The target is the bacterial oxalurate catabolism protein HpxZ.

Target sequence: MIAPGDIDAPEVLAELAAIFRDYERALMDNDVAALNRYFWADARVTRYGIADRQWGIDELVAYRAATPAPNFTRSLHHLRLHAFGPDLAVAQVEFLRSDTPLRGFQTQTWARLPEGWRIVAAHVSMIAFEDKA

Starting minibinder sequence: VSGTIDLSGEEEITEEILEEIAEEIVEAAEDIISDAEAVFELIYNTLFVEYSIFELEEDDEATVDIDTGDYSLTLVLTKDSVSFSVS

Computed backbone of the complex, before any changes:
């Protein structure tokens, strides 16, 4: 059972922010090797993308290999990080891209495995949405 | 606690500038936050993503909202300023 004092521990949030930074850098650089390493190397990992879906690490590796480098910029909005104990976290963010008026919504579930923090489930969507703050 | 850090006089937003911003915010909120080093790293890495990786353009605005249960952090980032609120 996760105690309230184990939710959002500052040192865990700091680790997550660093990983989030490194993941976003790898994404914009299209660093395929790094992107693949951030995902759980297991048949049970999932990614539900804007227009596609990957079940298992083999499909994710194939997806990254086939995906061209971004030729747009992104800005991040409403970054939310929550840790539940030292080994489980959720990162959520909204994003805008320079090449579309749609707003992006991204959720990642992270787990600290023996090899480090890994994304075990990911979901990304883009919809017409006006942020009214 | 809240504030705005003016960047309009900076020719280049360097990593050193981002470190100074993060330190200033942590110092301003020292009575609220419990782990200054962790909060510094959180703010710094967030700023690095927005300014160094994504490189905000003149009219861009980025926002960050983090709520830990112990405090809330809001950052509003433009090429000319960082506005923050910690409560």
């Amino acid at each position: 059972m996760i105690a309230p004092g184990d939710i959002d521990a500052p040192e865990v949030l700091a680790e997550l922010a660093a990983i989030f930074r490194d993941y976003e850098r790898a994404l914009m650089d299209n660093d395929v090797a790094a992107l693949n390493r951030y995902f759980w190397a297991d048949a049970r990992v999932t990614r539900y993308g804007i227009a596609d879906r990957q079940w298992g690490i083999d499909e994710l590796v194939a997806y990254r290999a086939a995906t061209p480098a971004p030729n747009f910029t992104r800005s991040l909005h409403h970054l939310r990080l929550h840790a539940f104990g030292p080994d489980l976290a959720v990162a959520q963010v909204e994003f805008l891209r320079s090449d579309t008026p749609l707003r992006g919504f991204q959720t990642q579930t992270w787990a600290r495995l023996p090899e480090g923090w890994r994304i075990v489930a990911a979901h990304v969507s883009m919809i017409a949405f006006e942020d009214k703050a | 606690v809240s504030g705005t850090i003016d960047l309009s006089g900076e020719e280049e937003i360097t990593e050193e500038i981002l470190e100074e911003i993060a330190e200033e915010i942590v110092e301003a909120a020292e009575d609220i936050i419990s782990d200054a080093e962790a909060v510094f790293e959180l703010i710094y890495n967030t700023l690095f993503v927005e300014y160094s990786i994504f490189e905000l353009e003149e009219d861009d605005e980025a926002t960050v909202d983090i709520d830990t249960g112990d405090y809330s952090l809001t950052l509003v980032l433009t090429k000319d300023s960082v506005s923050f609120s910690v409560s």

All structures and binding effects described here were inferred by computation, and none was observed experimentally.

The first mutant carried F48R, in the binder's second helix, where F48 lay against the target's R21 and R25. Predicted status of F48R: affinity diminished versus the starting design, which remained the baseline. The mutant could not be placed reliably on the target. An aromatic ring can lie along arginine side chains, whereas another positive charge was probably repelled by them.

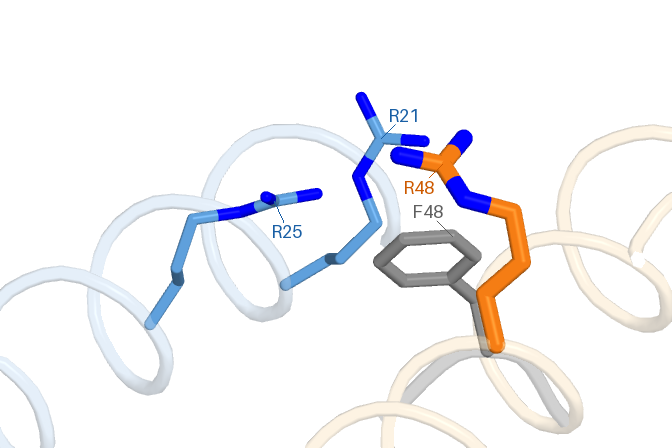
F48R laid onto the starting pose near target R21 and R25, with the old side chain in gray, the new one in orange and target residues in blue. The close-ups each come from a single predicted structure, whose polar contacts are dashed; the text goes by what most predictions agree on, which may be fewer bonds.

F48I+V49N changed the same phenylalanine along with its neighbor V49, which touched the target's R21 and L76. Introduced into this binder, the pair was a predicted setback for binding and was dropped. Again no dependable pose emerged. Losing the ring or putting a polar amide beside a leucine could each have been responsible.

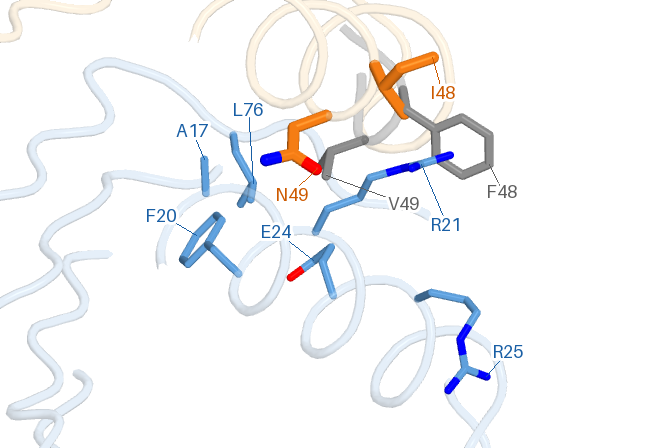
F48I+V49N, with target F20, R21, R25 and L76 among the residues shown.

A38V+F48Q paired another replacement of F48 with a larger residue at A38, which rested on the target's P10 from earlier in the same helix. With both introduced, the computed affinity for the target fell, and the baseline stayed. The binding mode was uncertain here too. The common thread so far was removal of the ring at 48, although valine may also have contributed.

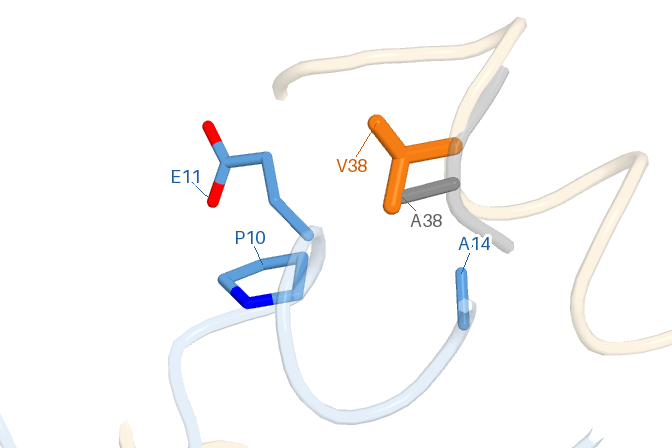
A38V near target P10, E11 and A14.

L42I+E50F altered two more positions in that helix. L42 only grazed the target's L13, A17 and L81, while E50 touched target L76 and hydrogen-bonded to its backbone. Built from the starting design, this mutant was predicted to be by far the stronger binder and became the baseline.

I42 settled against the target's L13 and A14, and F50 covered its L76, H77 and L79. Binder T46, V49 and D60 gained contacts with target L79, F20 and H77, respectively, while a few others disappeared, including a hydrogen bond from binder D65 to target H78. Replacing a carboxylate with a ring between two leucines plausibly improved hydrophobic burial, but the credit could not be divided between the mutations.

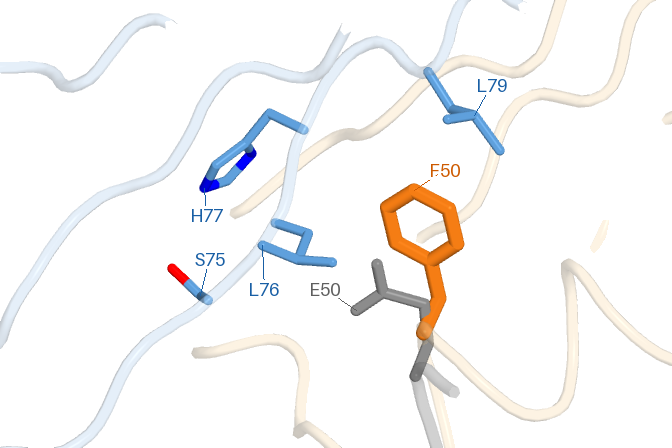
E50F beside target S75, L76, H77 and L79.

F48Y added a hydroxyl to the ring that lay along the target's R21 and R25. In silico, it raised affinity, and it joined the baseline. Y48 kept the R21 contact but no longer touched R25, so the contacts did not explain the gain. Tyrosine may preserve the flat face suited to arginine while offering a more polar edge to water.

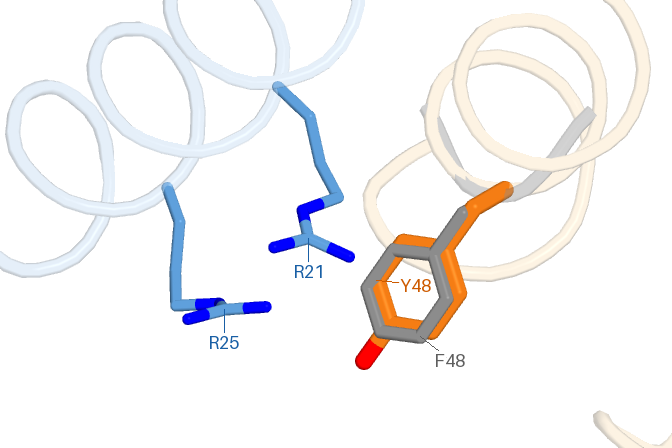
F48Y with target R21 and R25.

A38I+D67Y enlarged the alanine facing the target's P10 and replaced D67, a second-strand residue that only brushed target D8. Predicted status of the pair: affinity diminished versus the baseline, so neither was kept. I38 reached the target's E11 as well as P10, and Y67 made only glancing contacts. Binder D65 gained a backbone hydrogen bond to target L79, but binder I66 lost target L13. The added bulk may have shifted this end of the interface.

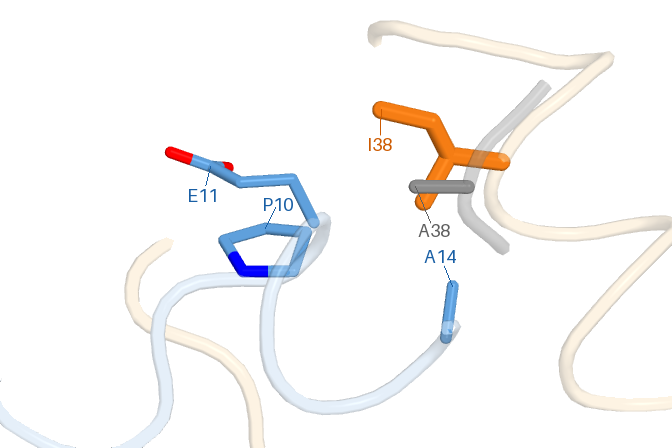
A38I next to target P10, E11 and A14.

F50R replaced the binder's ring over the target's L76 and L79. It was a large setback for predicted binding and was discarded. R50 found no stable partner. The binder's second strand gained some contacts, but binder D65 lost a salt bridge to target R80, and binder I42 and D60 lost target P10 and H77. The leucine patch appeared to prefer a hydrophobic cover to a charged one.

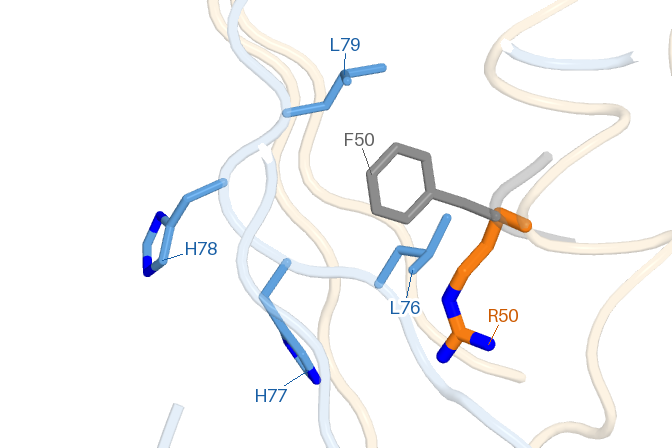
F50R near target L76, H77, H78 and L79.

N45L changed a helix residue that nestled against the target's A17, A18 and R21 and hydrogen-bonded to that arginine. With N45L introduced, modelled affinity fell sharply, and the baseline stood. No trustworthy pose was found. Leucine is close to asparagine in size but cannot accept a hydrogen bond, which suggested that the polar link mattered.

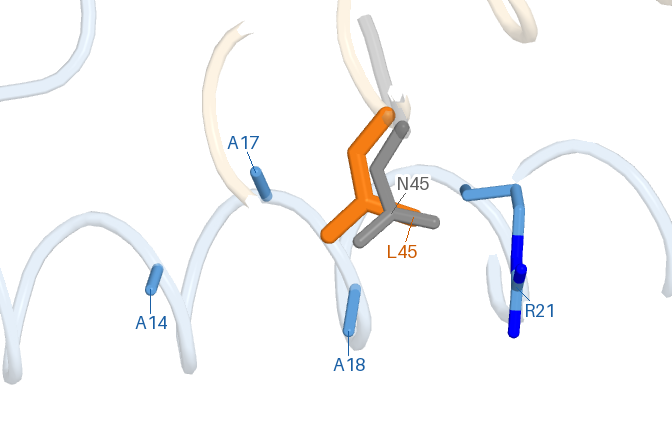
N45L laid onto the baseline pose, with target A14, A17, A18 and R21.

Y44E+T68W changed Y44, a helix residue that skimmed the target's R21, and T68, a loop residue touching target P10. Built from the baseline, this mutant was predicted to be much the weaker binder and was set aside. E44 formed no lasting contact despite the nearby arginine, and W68 still touched just P10. As in the A38I+D67Y mutant, binder D65 gained a backbone bond to target L79 while binder I66 lost target L13. Bulk near the proline may have been unwelcome, though these changes hardly explained so large a drop.

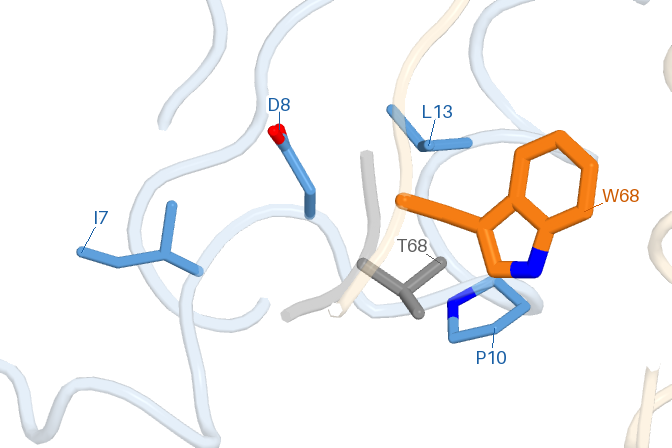
T68W with target I7, D8, P10 and L13.

T63M lay in the binder's second strand. T63 paired through its backbone with the target's H78 and L79, and its side chain hydrogen-bonded to target H78 and R80. In silico, T63M lowered affinity greatly, so threonine stayed. M63 kept the backbone pairing and leaned on H78, but the side-chain hydrogen bonds vanished, as did contacts made by binder I42, T46 and D60. Threonine probably contributed both its hydroxyl and a branched shape that favors strands.

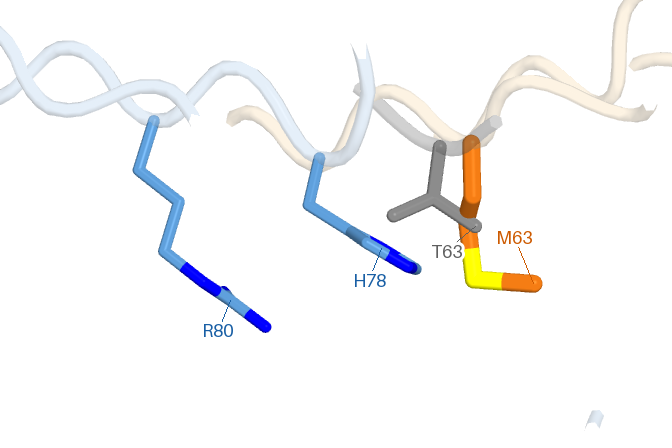
T63M beside target H78 and R80.

E41L+I66L changed E41, a helix residue in faint contact with the target's A14 and A17, and I66, a strand residue resting on target L13. Predicted status of E41L+I66L: affinity diminished, leaving the baseline unchanged. L41 made a firmer contact with target A14, while L66 traded target L13 for L81. Losing L13 may have outweighed these additions, but neither mutation was tested alone.

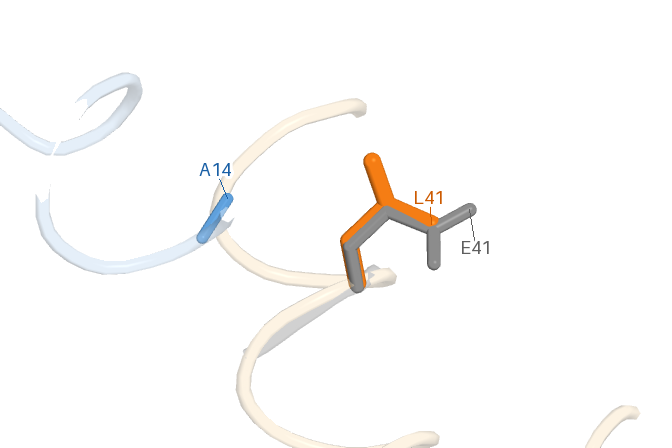
E41L near target A14.

F54M sat in the loop after the binder's second helix, where F54 lay among the target's E24, M28, R74 and L76. Introduced into the baseline, it was a setback for computed binding and was not retained. M54 touched the same residues, although binder I42 and T46 lost target P10 and L79. A flexible chain probably filled this site less well than a rigid ring.

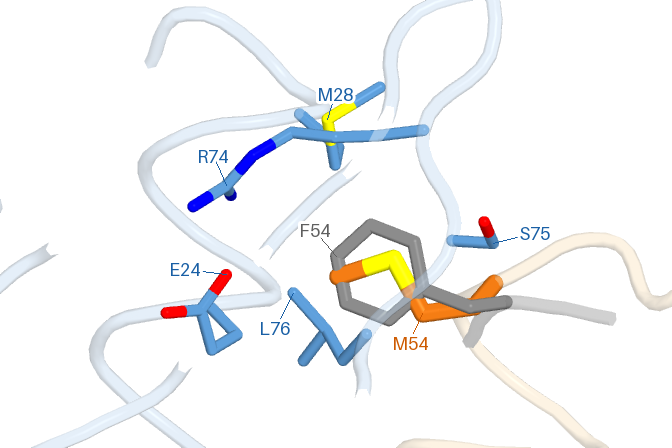
F54M among target E24, M28, R74 and L76.

N45D put a negative charge on the binder residue that touched the target's A17 and A18 and hydrogen-bonded to its R21. With N45D introduced, predicted affinity fell, and asparagine stayed. D45 kept these neighbors and formed a salt bridge with R21, but binder I42 and I66 lost target P10 and L13. Stripping water from a carboxylate beside two alanines may have cost more than the ion pair returned.

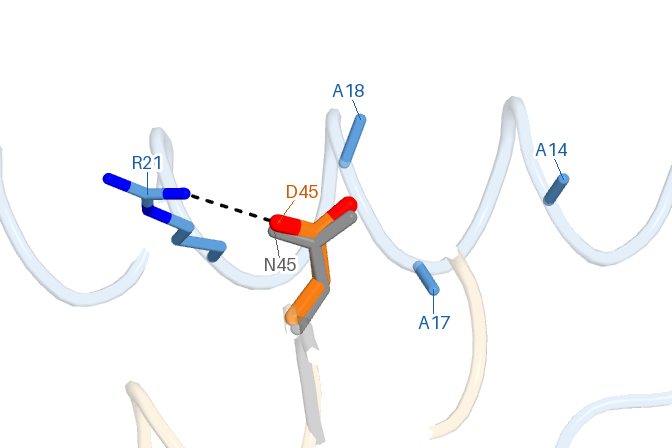
N45D with target A14, A17, A18 and R21.

N45Y+T68I placed a ring at that same site by the target's R21 and swapped the binder threonine touching target P10. Compared with the baseline, this mutant was expected to bind far more weakly and was rejected. Its position on the target could not be established. Tyrosine may have been too large for a spot so close to the target's helix, although I68 could have shared the blame.

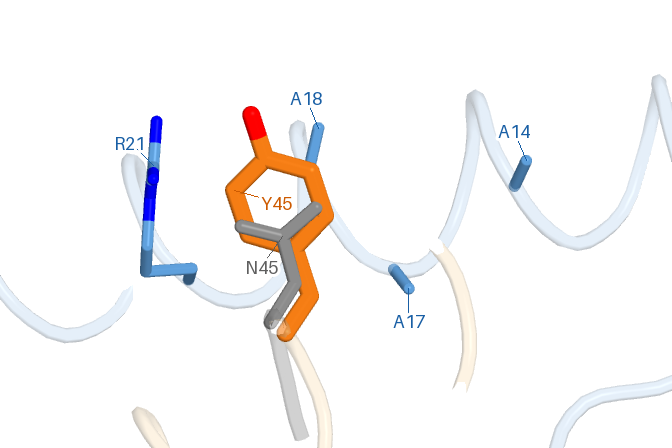
N45Y laid onto the baseline pose, with target A14, A17, A18 and R21.

F54Y added a hydroxyl to the binder's ring among the target's E24, M28, R74 and L76. In silico, it raised affinity and was carried into the baseline. Y54 preserved those contacts and added hydrogen bonds to E24 and R74, while binder I53 also reached E24. Tyrosine seemed to suit both halves of the site, with its ring against the nonpolar residues and its hydroxyl toward the charged ones.

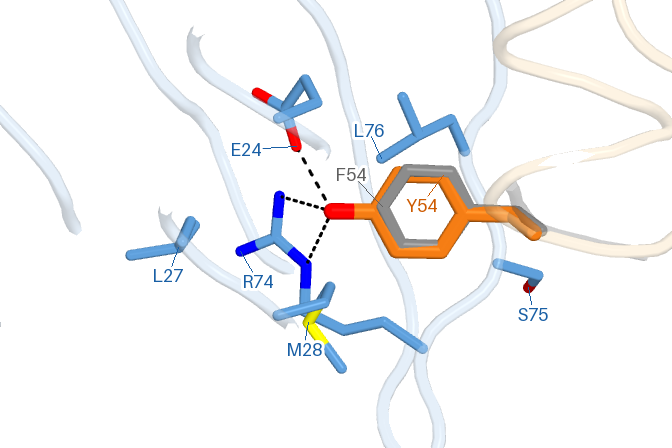
F54Y among target E24, L27, M28, R74 and L76.

E61H+Y71E changed two binder loop residues. E61 hydrogen-bonded through its backbone to the target's H77, and Y71 lightly brushed target P10. Predicted status of the pair: affinity diminished versus the baseline, and both were dropped. H61 kept the backbone bond, while E71 made no persistent contact. Binder D35 regained target P10, but binder D60 lost target H77 and binder T63 lost its bond to target R80. These indirect losses may have accounted for the decline.

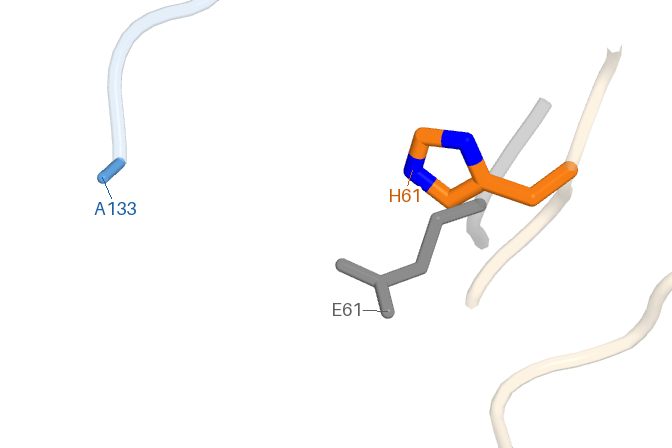
E61H near target A133.

E55K+T63L reversed the charge of E55, a loop residue at the fringe of the target's R74 and S75, and replaced the strand threonine bonded to target H78, L79 and R80. Together they were a predicted setback for binding and were not adopted. K55 remained peripheral, and L63 kept only the backbone pairing with L79. Binder T46, A62 and D65 also lost contacts. The result echoed T63M and pointed again to the missing hydroxyl, though a lysine near R74 may have hurt as well.

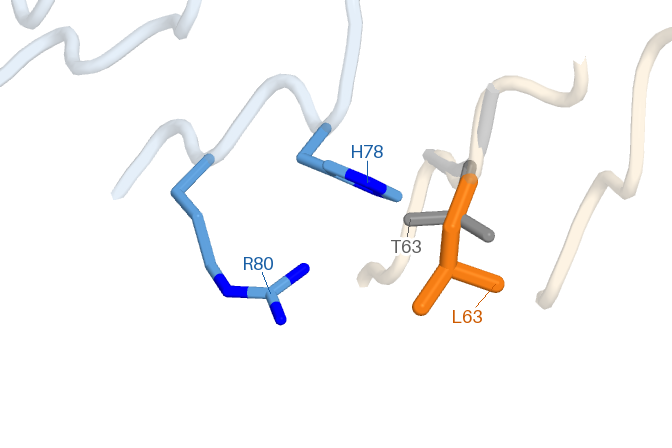
T63L beside target H78 and R80.

I42V trimmed a carbon from the helix residue touching the target's P10, L13 and A14. With I42V introduced, modelled affinity fell, so isoleucine was kept. V42 still met L13 and A14 but no longer P10. Binder D35 picked up that proline, while binder T63 lost a hydrogen bond to target H78. Valine was probably too short to span the patch.

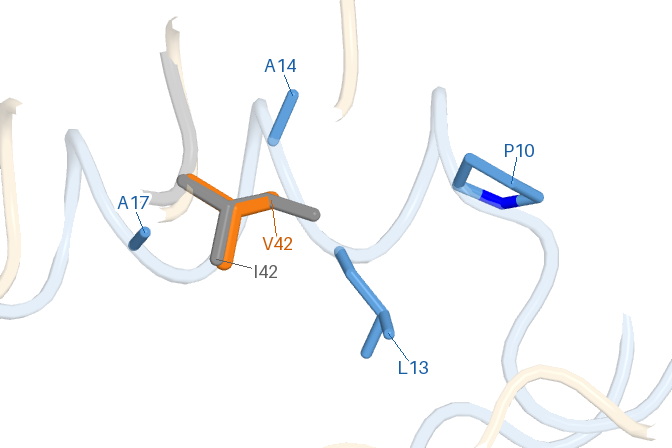
I42V with target P10, L13, A14 and A17.

The best design overall carried L42I+F48Y+E50F+F54Y. It had a confidently modelled interface and was predicted to bind far better than the starting design.

Final sequence: VSGTIDLSGEEEITEEILEEIAEEIVEAAEDIISDAEAVFEIIYNTLYVFYSIYELEEDDEATVDIDTGDYSLTLVLTKDSVSFSVS

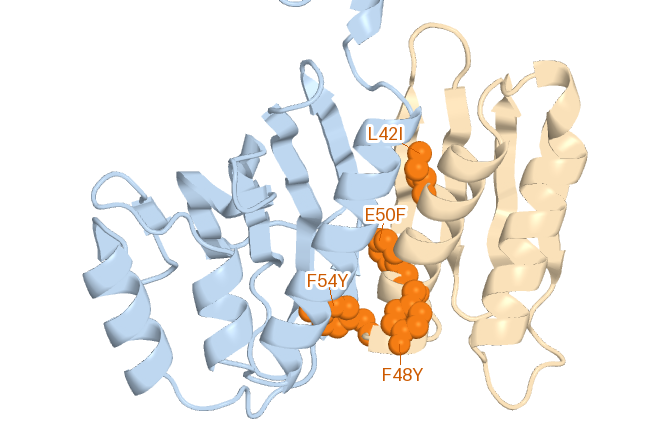
The final complex, with the target in pale blue, the binder in pale orange and side chains that differ from the start as orange spheres.

The predictions favored a binder that covered the target's hydrophobic patches with well-fitted side chains while keeping specific polar links. On the binder's helix, that meant isoleucine at 42 across target P10, L13 and A14, a neutral asparagine at 45 bonded to target R21, an aromatic at 48 along that arginine, preferably tyrosine, and phenylalanine at 50 over target L76, H77 and L79. In the following loop, tyrosine at 54 supplied both a ring and hydrogen bonds to target E24 and R74. On the strand, threonine at 63 combined backbone pairing with side-chain bonds to target H78 and R80, supported by binder D65 at R80 and binder I66 at target L13.

The predictions disfavored removing the ring at 48 or 54, putting a charge at 45 or 50, making 45 or 63 hydrophobic, and shortening 42. Extra bulk at 38 or 68, near target P10, also looked unpromising, though it was only tried alongside other mutations. A new salt bridge or additional contact did not by itself improve predicted affinity, and such gains often came with losses elsewhere on the interface.